Designing a minibinder against inosine 5'-monophosphate dehydrogenase

How do you cover a greasy surface that has charges and backbone groups scattered along its edges? Burying hydrocarbon is favorable, but any polar group stripped of water needs a new partner. That is the problem on this inosine 5'-monophosphate dehydrogenase from Planctomycetaceae, which we approach with a 64-residue helical binder. Every structure and outcome here is computed, and none is measured at the bench.

The target: MTHNSLTARDIMTRKVISLTPDQDLFEVMSLLVKNKISGAPVVDRNGRYLGVFSEKSSISLLMDAAERGTPTNRIEAFVDTDAETVSPGTGLLTIAQMFMSAQYRRLPVLEKGRVIGLISRRDVLKAAHRFMDPVEPSDSGILYLSSTRDRSQAPVA

The starting binder: MEDKEEKRRKFRKELRESAEEYLEAYEKAADGEDEDEAEELLRELWLELVEKFQKLYREFEKDR

Predicted complex (target, then binder):
Amino acid sequence: MTHNSLTARDIMTRKVISLTPDQDLFEVMSLLVKNKISGAPVVDRNGRYLGVFSEKSSISLLMDAAERGTPTNRIEAFVDTDAETVSPGTGLLTIAQMFMSAQYRRLPVLEKGRVIGLISRRDVLKAAHRFMDPVEPSDSGILYLSSTRDRSQAPVA
Amino acid sequence: MEDKEEKRRKFRKELRESAEEYLEAYEKAADGEDEDEAEELLRELWLELVEKFQKLYREFEKDR
Repeated sequence: MTHNSLTARDIMTRKVISLTPDQDLFEVMSLLVKNKISGAPVVDRNGRYLGVFSEKSSISLLMDAAERGTPTNRIEAFVDTDAETVSPGTGLLTIAQMFMSAQYRRLPVLEKGRVIGLISRRDVLKAAHRFMDPVEPSDSGILYLSSTRDRSQAPVA
Repeated sequence: MEDKEEKRRKFRKELRESAEEYLEAYEKAADGEDEDEAEELLRELWLELVEKFQKLYREFEKDR
């Protein structure tokens, strides 16, 4: 590949765990723990992207809700509608730069307002390793740990 | 009685302390060396924060 022209579509994880705005916070907390993820896209009943709920992005919104009066536990109040996303054609180097410039855990890939995939830092690293050297991951802690928490605790199914 | 306002104030204080602890750990992770260890700590601190928020939420729910 002459220009390292891999894109978000080429490297993204296609099975996306999504949330809806009417879920309660405890339900979402349990889902994130069970699936070993730190956030997920939020979609409406028609599948249209609304934003991201993540551990990091939720902090200020949770504090605002707690200070402003009667809190809600519906995650709609804690959705980051301004979180960065990428298009399917966004190049690998741009995506890597986004992860370096901010501490995102995952970036949604949007196509026509719908989430078609997610990209993690691990997806970027995996793509980079395939270009440089094929790496046979050890079956010890490294593979299930492949720098991801999803593997270490997540049941396969 | 003031019991419910005192509980709400207490839970807000605990929540704020948990939020400060998370954010402090988050900034250290930005300087940090061991990404996996930092991620585990951040996950644990976030779970504590959410549970404290739920305690506050449940306190308000008692009045419904």

Each design is compared with the parent, the best binder so far. Substitutions are always in the binder.

1. We begin with F60Y, in the second helix, where Phe60 lies against the target's Gly69, Thr70 and Pro71 loop. The design comes out ahead in the prediction and becomes the parent. Tyr60 still meets Gly69 and Pro71. With no new hydrogen bond, the contacts leave the gain unexplained.

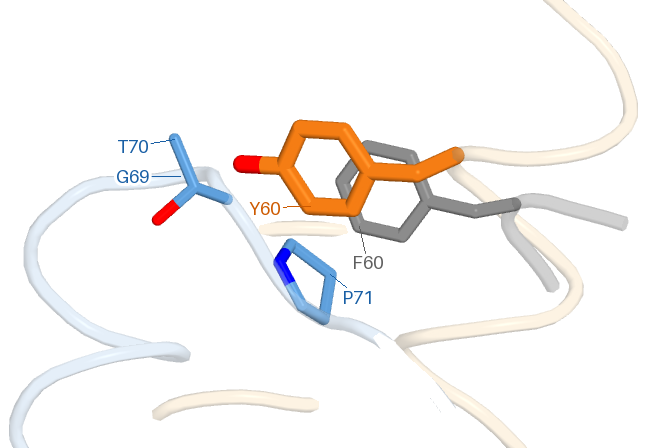
F60Y beside target Gly69, Thr70 and Pro71, with the old side chain gray, the new one orange and target residues blue. Throughout, dashed lines are the polar contacts of just the one model drawn; the description keeps to bonds found in a majority of the models.

2. L15F enlarges a first-helix leucine that rests on target Met63. In the prediction, this comes out behind. The ring also reaches target Leu62 and Ala66, but binder Trp46 loses its hydrogen bonds, so the bulk may disturb the fit elsewhere.

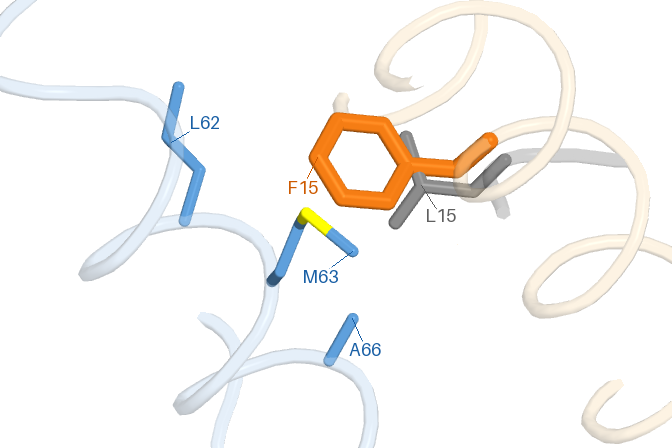
L15F with target Leu62, Met63 and Ala66.

3. Now Y26F with Y57W. Binder Tyr26 touches target Lys56, Arg105 and Ala154, while Tyr57 covers Pro71, Thr72 and Asn73. The pair comes out behind in the prediction. Trp57 adds target Phe26, but the binder shifts and its Trp46 loses contacts. Either substitution could be responsible.

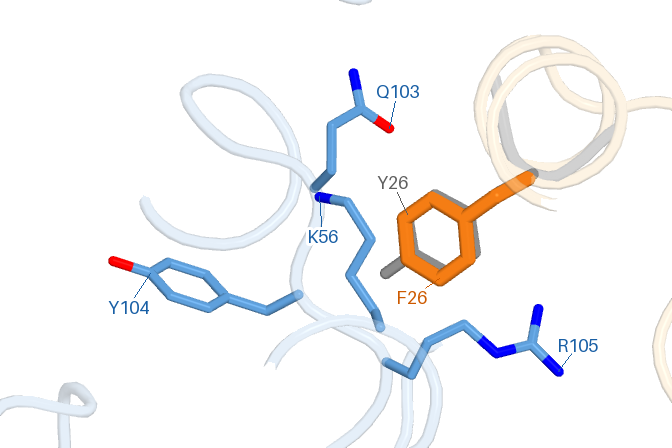
Y26F near target Lys56, Gln103, Tyr104 and Arg105, with the old binder laid onto the new pose.

4. Take R43Y and F53Y. In the parent, Arg43 has no lasting partner, and Phe53 sits among target Leu25, Leu62, Ala65, Pro71 and Phe78. The prediction puts this design ahead, and we keep both. The binder shifts, Tyr43 meets target Ile37 and Ser38, and the tyrosines hydrogen-bond to the backbone of Ile37 and Thr72 respectively. Pairing ring burial with a satisfied hydroxyl plausibly helps, though we cannot divide the credit.

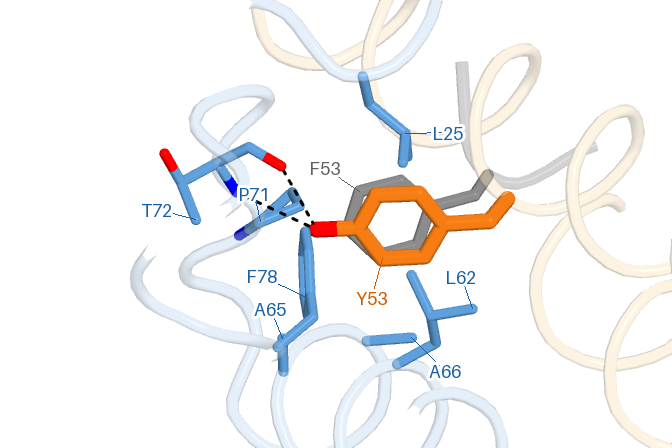
F53Y among target Leu25, Leu62, Ala65, Ala66, Pro71, Thr72 and Phe78.

5. R8K and A19L both lie in the first helix, with Arg8 making no regular target contact and Ala19 against target Met63. This design comes out far behind in the prediction. Lys8 stays free, and Leu19 reaches target Leu62, while binder Leu15 loses Met63 and Leu49 loses Ile59. Leucine may be too large for this gap.

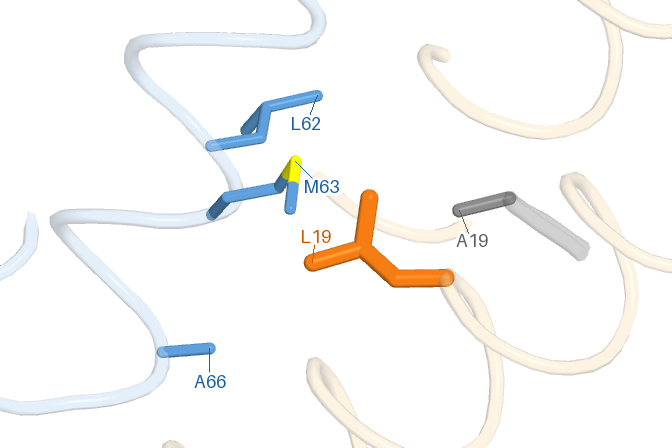
A19L with target Leu62, Met63 and Ala66.

6. Consider L23I with L42F. Leu23 has no settled partner, and Leu42 only grazes target Glu55 and Arg105. Together they come out behind in the prediction. Neither gains a contact, and binder Tyr43 loses its hydrogen bond, suggesting an indirect cost.

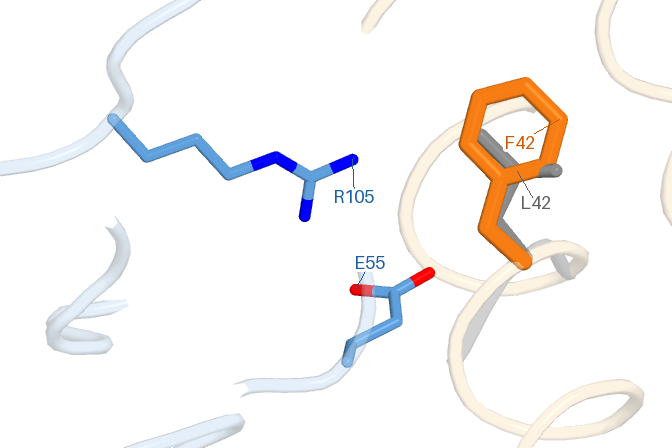
L42F near target Glu55 and Arg105.

7. R64L replaces the binder's terminal arginine, which stays clear of the target. The prediction comes out level, and the parent stands. Leucine finds no partner either.

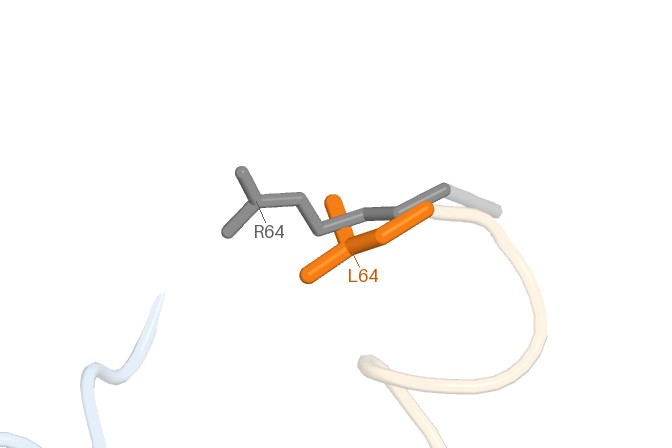
R64L, with no target residue close enough to draw.

8. K62R exchanges positive residues at a second-helix position off the interface. Again the design comes out even in the prediction and is set aside. Arg62 keeps the charge and remains unengaged.

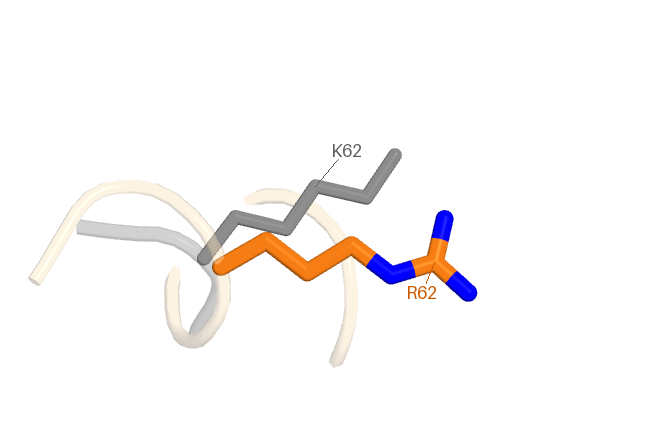
K62R, with the old binder laid onto the new pose and no target residue in range.

9. Next come K13R and Q54E. Lys13 has no regular target partner, while Gln54 touches target Leu25 and Phe26 and hydrogen-bonds to Asn73. The pair comes out ahead in the prediction, giving a new parent. Arg13 stays free and Glu54 keeps only Phe26, which binder Val50 and Tyr53 now also reach. Better coverage of that ring may contribute, but neither substitution is isolated.

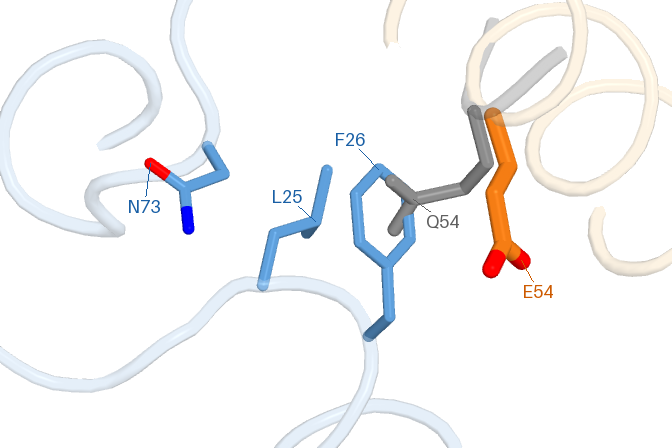
Q54E with target Leu25, Phe26 and Asn73.

10. Y22N and Y53I replace two rings. Tyr22 hydrogen-bonds to target Glu55 and leans on Ile59, and Tyr53 fills the hydrophobic patch around Leu62 and Pro71. The prediction leaves this design far behind. No reliable placement emerges, so we have no new contacts to read. Presumably the smaller side chains cannot replace one or both anchors.

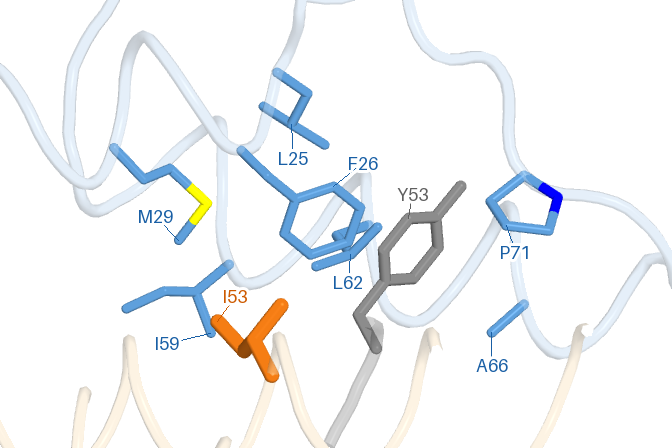
Y53I with target Leu25, Phe26, Met29, Ile59, Leu62, Ala66 and Pro71.

11. With L15M and L49M, we change leucines touching target Met63 and, at position 49, Ile59 and Leu62. The methionines come out behind in the prediction. Met15 spreads to Leu62 and Ala66, as phenylalanine did, while Met49 loses Leu62. Leucine's compact, branched shape may fit better at either position.

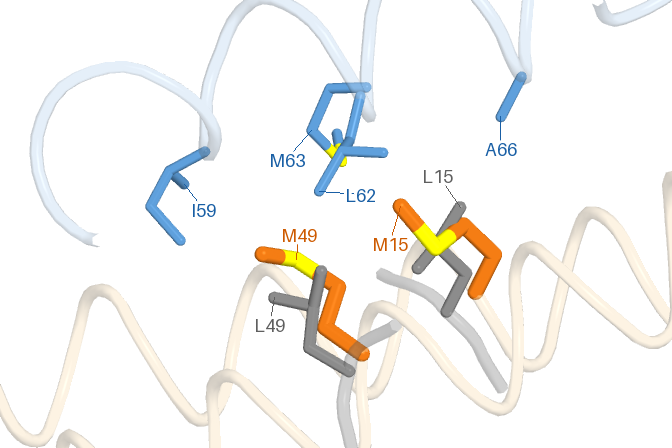
L15M and L49M with target Ile59, Leu62, Met63 and Ala66.

12. G32I adds a side chain in the binder's connecting loop, where glycine is out of contact with the target. It comes out about level in the prediction, so glycine stays. Ile32 finds no target surface to bury.

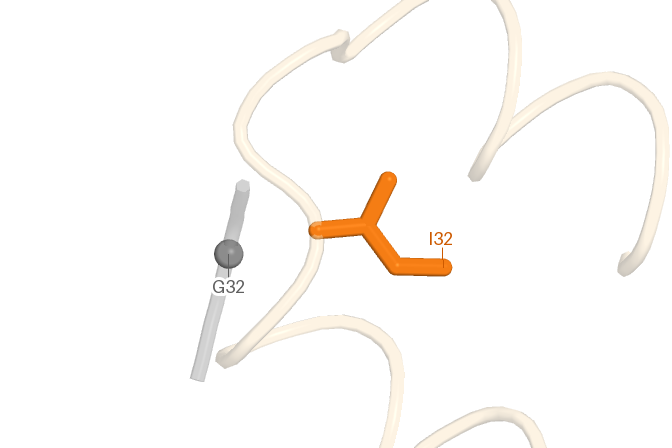
G32I, with the old binder laid onto the new pose and no target residue nearby.

13. W46I changes a tryptophan that touches target Met29, Ser38, Phe53, Ser54 and Glu55 and hydrogen-bonds to Ser58. On its own, this substitution comes out far behind in the prediction. Ile46 reaches Met29, Glu55 and Ile59, but probably leaves the pocket underfilled, and it has no ring NH to offer Ser58.

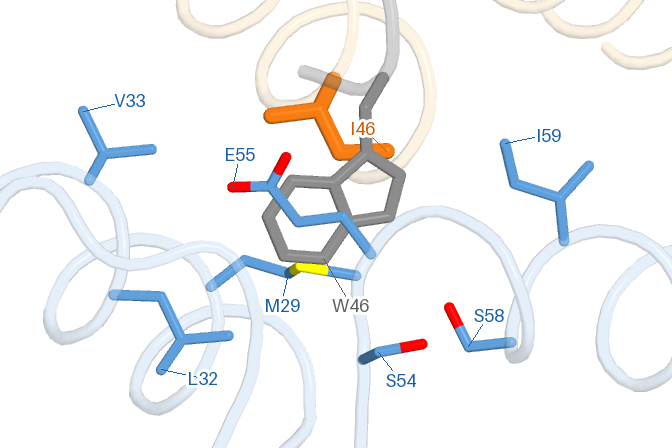
W46I among target Met29, Leu32, Val33, Ser54, Glu55, Ser58 and Ile59.

14. Next door, L47Y replaces a leucine resting on target Val33. The prediction places it behind the parent. Tyr47 adds target Met29, but binder Tyr43 loses its hydrogen bond, perhaps because the new ring crowds it one helical turn away.

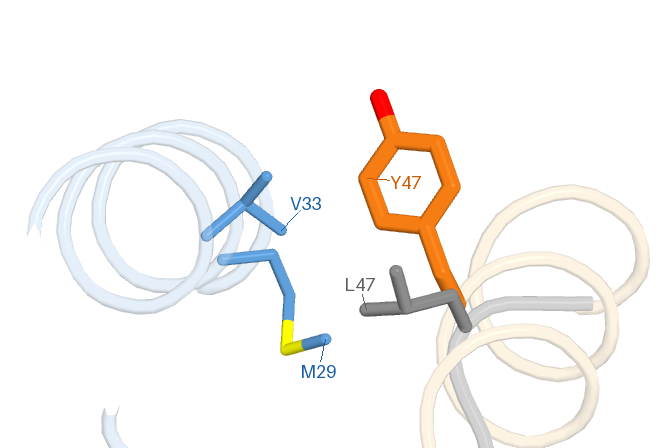
L47Y with target Met29 and Val33.

15. In R12V with R16L, Arg12 starts out hydrogen-bonded to the target's Ala66 backbone, and Arg16 lies on Met63 and forms a salt bridge with Glu67. This design comes out behind in the prediction. Val12 just brushes Ala66, and Leu16 keeps only Met63. Losing the polar links is the likely cost.

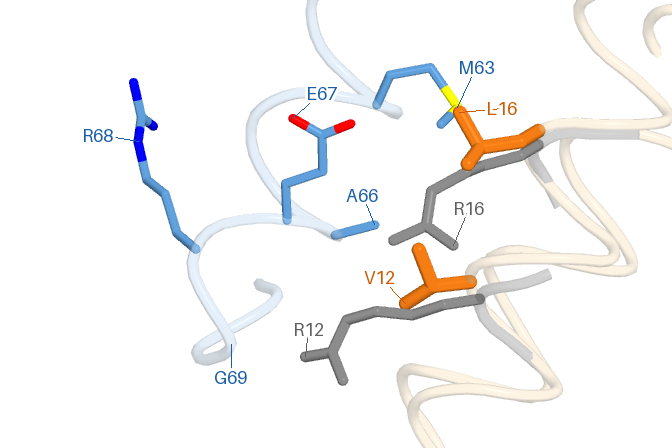
R12V and R16L near target Met63, Ala66, Glu67, Arg68 and Gly69.

16. E54K reverses a charge beside target Phe26, and Y60Q replaces the ring on the target's Gly69 to Pro71 loop. In the prediction, the combination comes out behind. Lys54 keeps Phe26, while Gln60 touches Pro71 and hydrogen-bonds to the Gly69 backbone. That bond may not repay the lost ring, or the charge reversal may hurt.

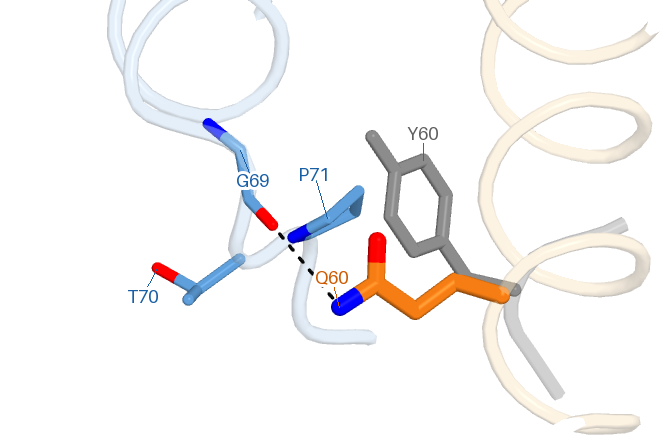
Y60Q with target Gly69, Thr70 and Pro71.

17. A19V enlarges the alanine on target Met63, and Y43F removes the hydroxyl from a ring that meets Ser38 and hydrogen-bonds to Ile37. They come out level in the prediction, and the parent is retained. Val19 adds target Ile59, and Phe43 touches Val33 and Ser38. The hydrogen bond thus looks dispensable, unless the new contacts offset its loss.

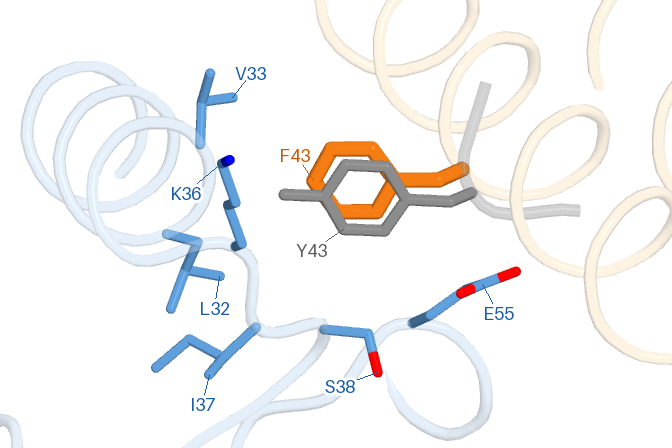
Y43F near target Leu32, Val33, Lys36, Ile37, Ser38 and Glu55.

The best binder is design 9, which carries K13R, R43Y, F53Y, Q54E and F60Y. It comes out far ahead of the start in the prediction, with a confidently modelled interface.

Its sequence: MEDKEEKRRKFRRELRESAEEYLEAYEKAADGEDEDEAEELLYELWLELVEKYEKLYREYEKDR

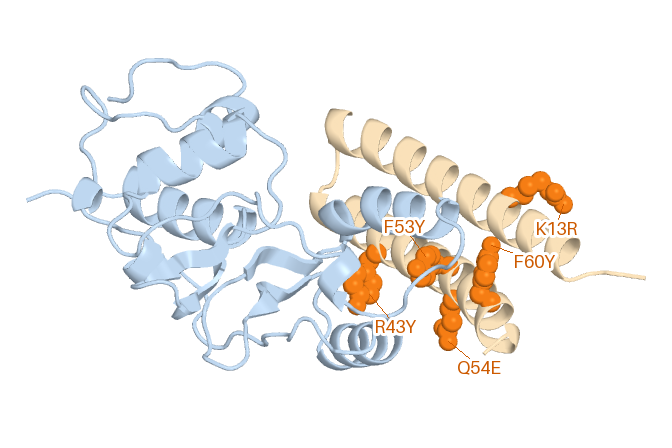
The final complex, with the target pale blue, the binder pale orange and the changed side chains as orange spheres.

So what does this target want? The predictions favor aromatic side chains along the binder's second helix, most clearly Trp46, filling the pocket by target Met29 and bonding to Ser58. They favor tyrosine at 60 against the Pro71 loop and, on evidence from paired substitutions, tyrosine at 53 reaching the Thr72 backbone, a ring at 43, and retention of Tyr22 and Tyr57.

Between the rings, they favor leucines at binder positions 15, 47 and 49, and alanine or perhaps valine at 19. At the rim, they favor arginines at 12 and 16, facing the target's Ala66 backbone and Glu67, with Glu54 beside target Phe26. Binder positions 32, 62 and 64 appear indifferent to the changes tried. What the predictions disfavor is shrinking the aromatic anchors, making the rim arginines greasy, and adding bulk where a smaller side chain already fits.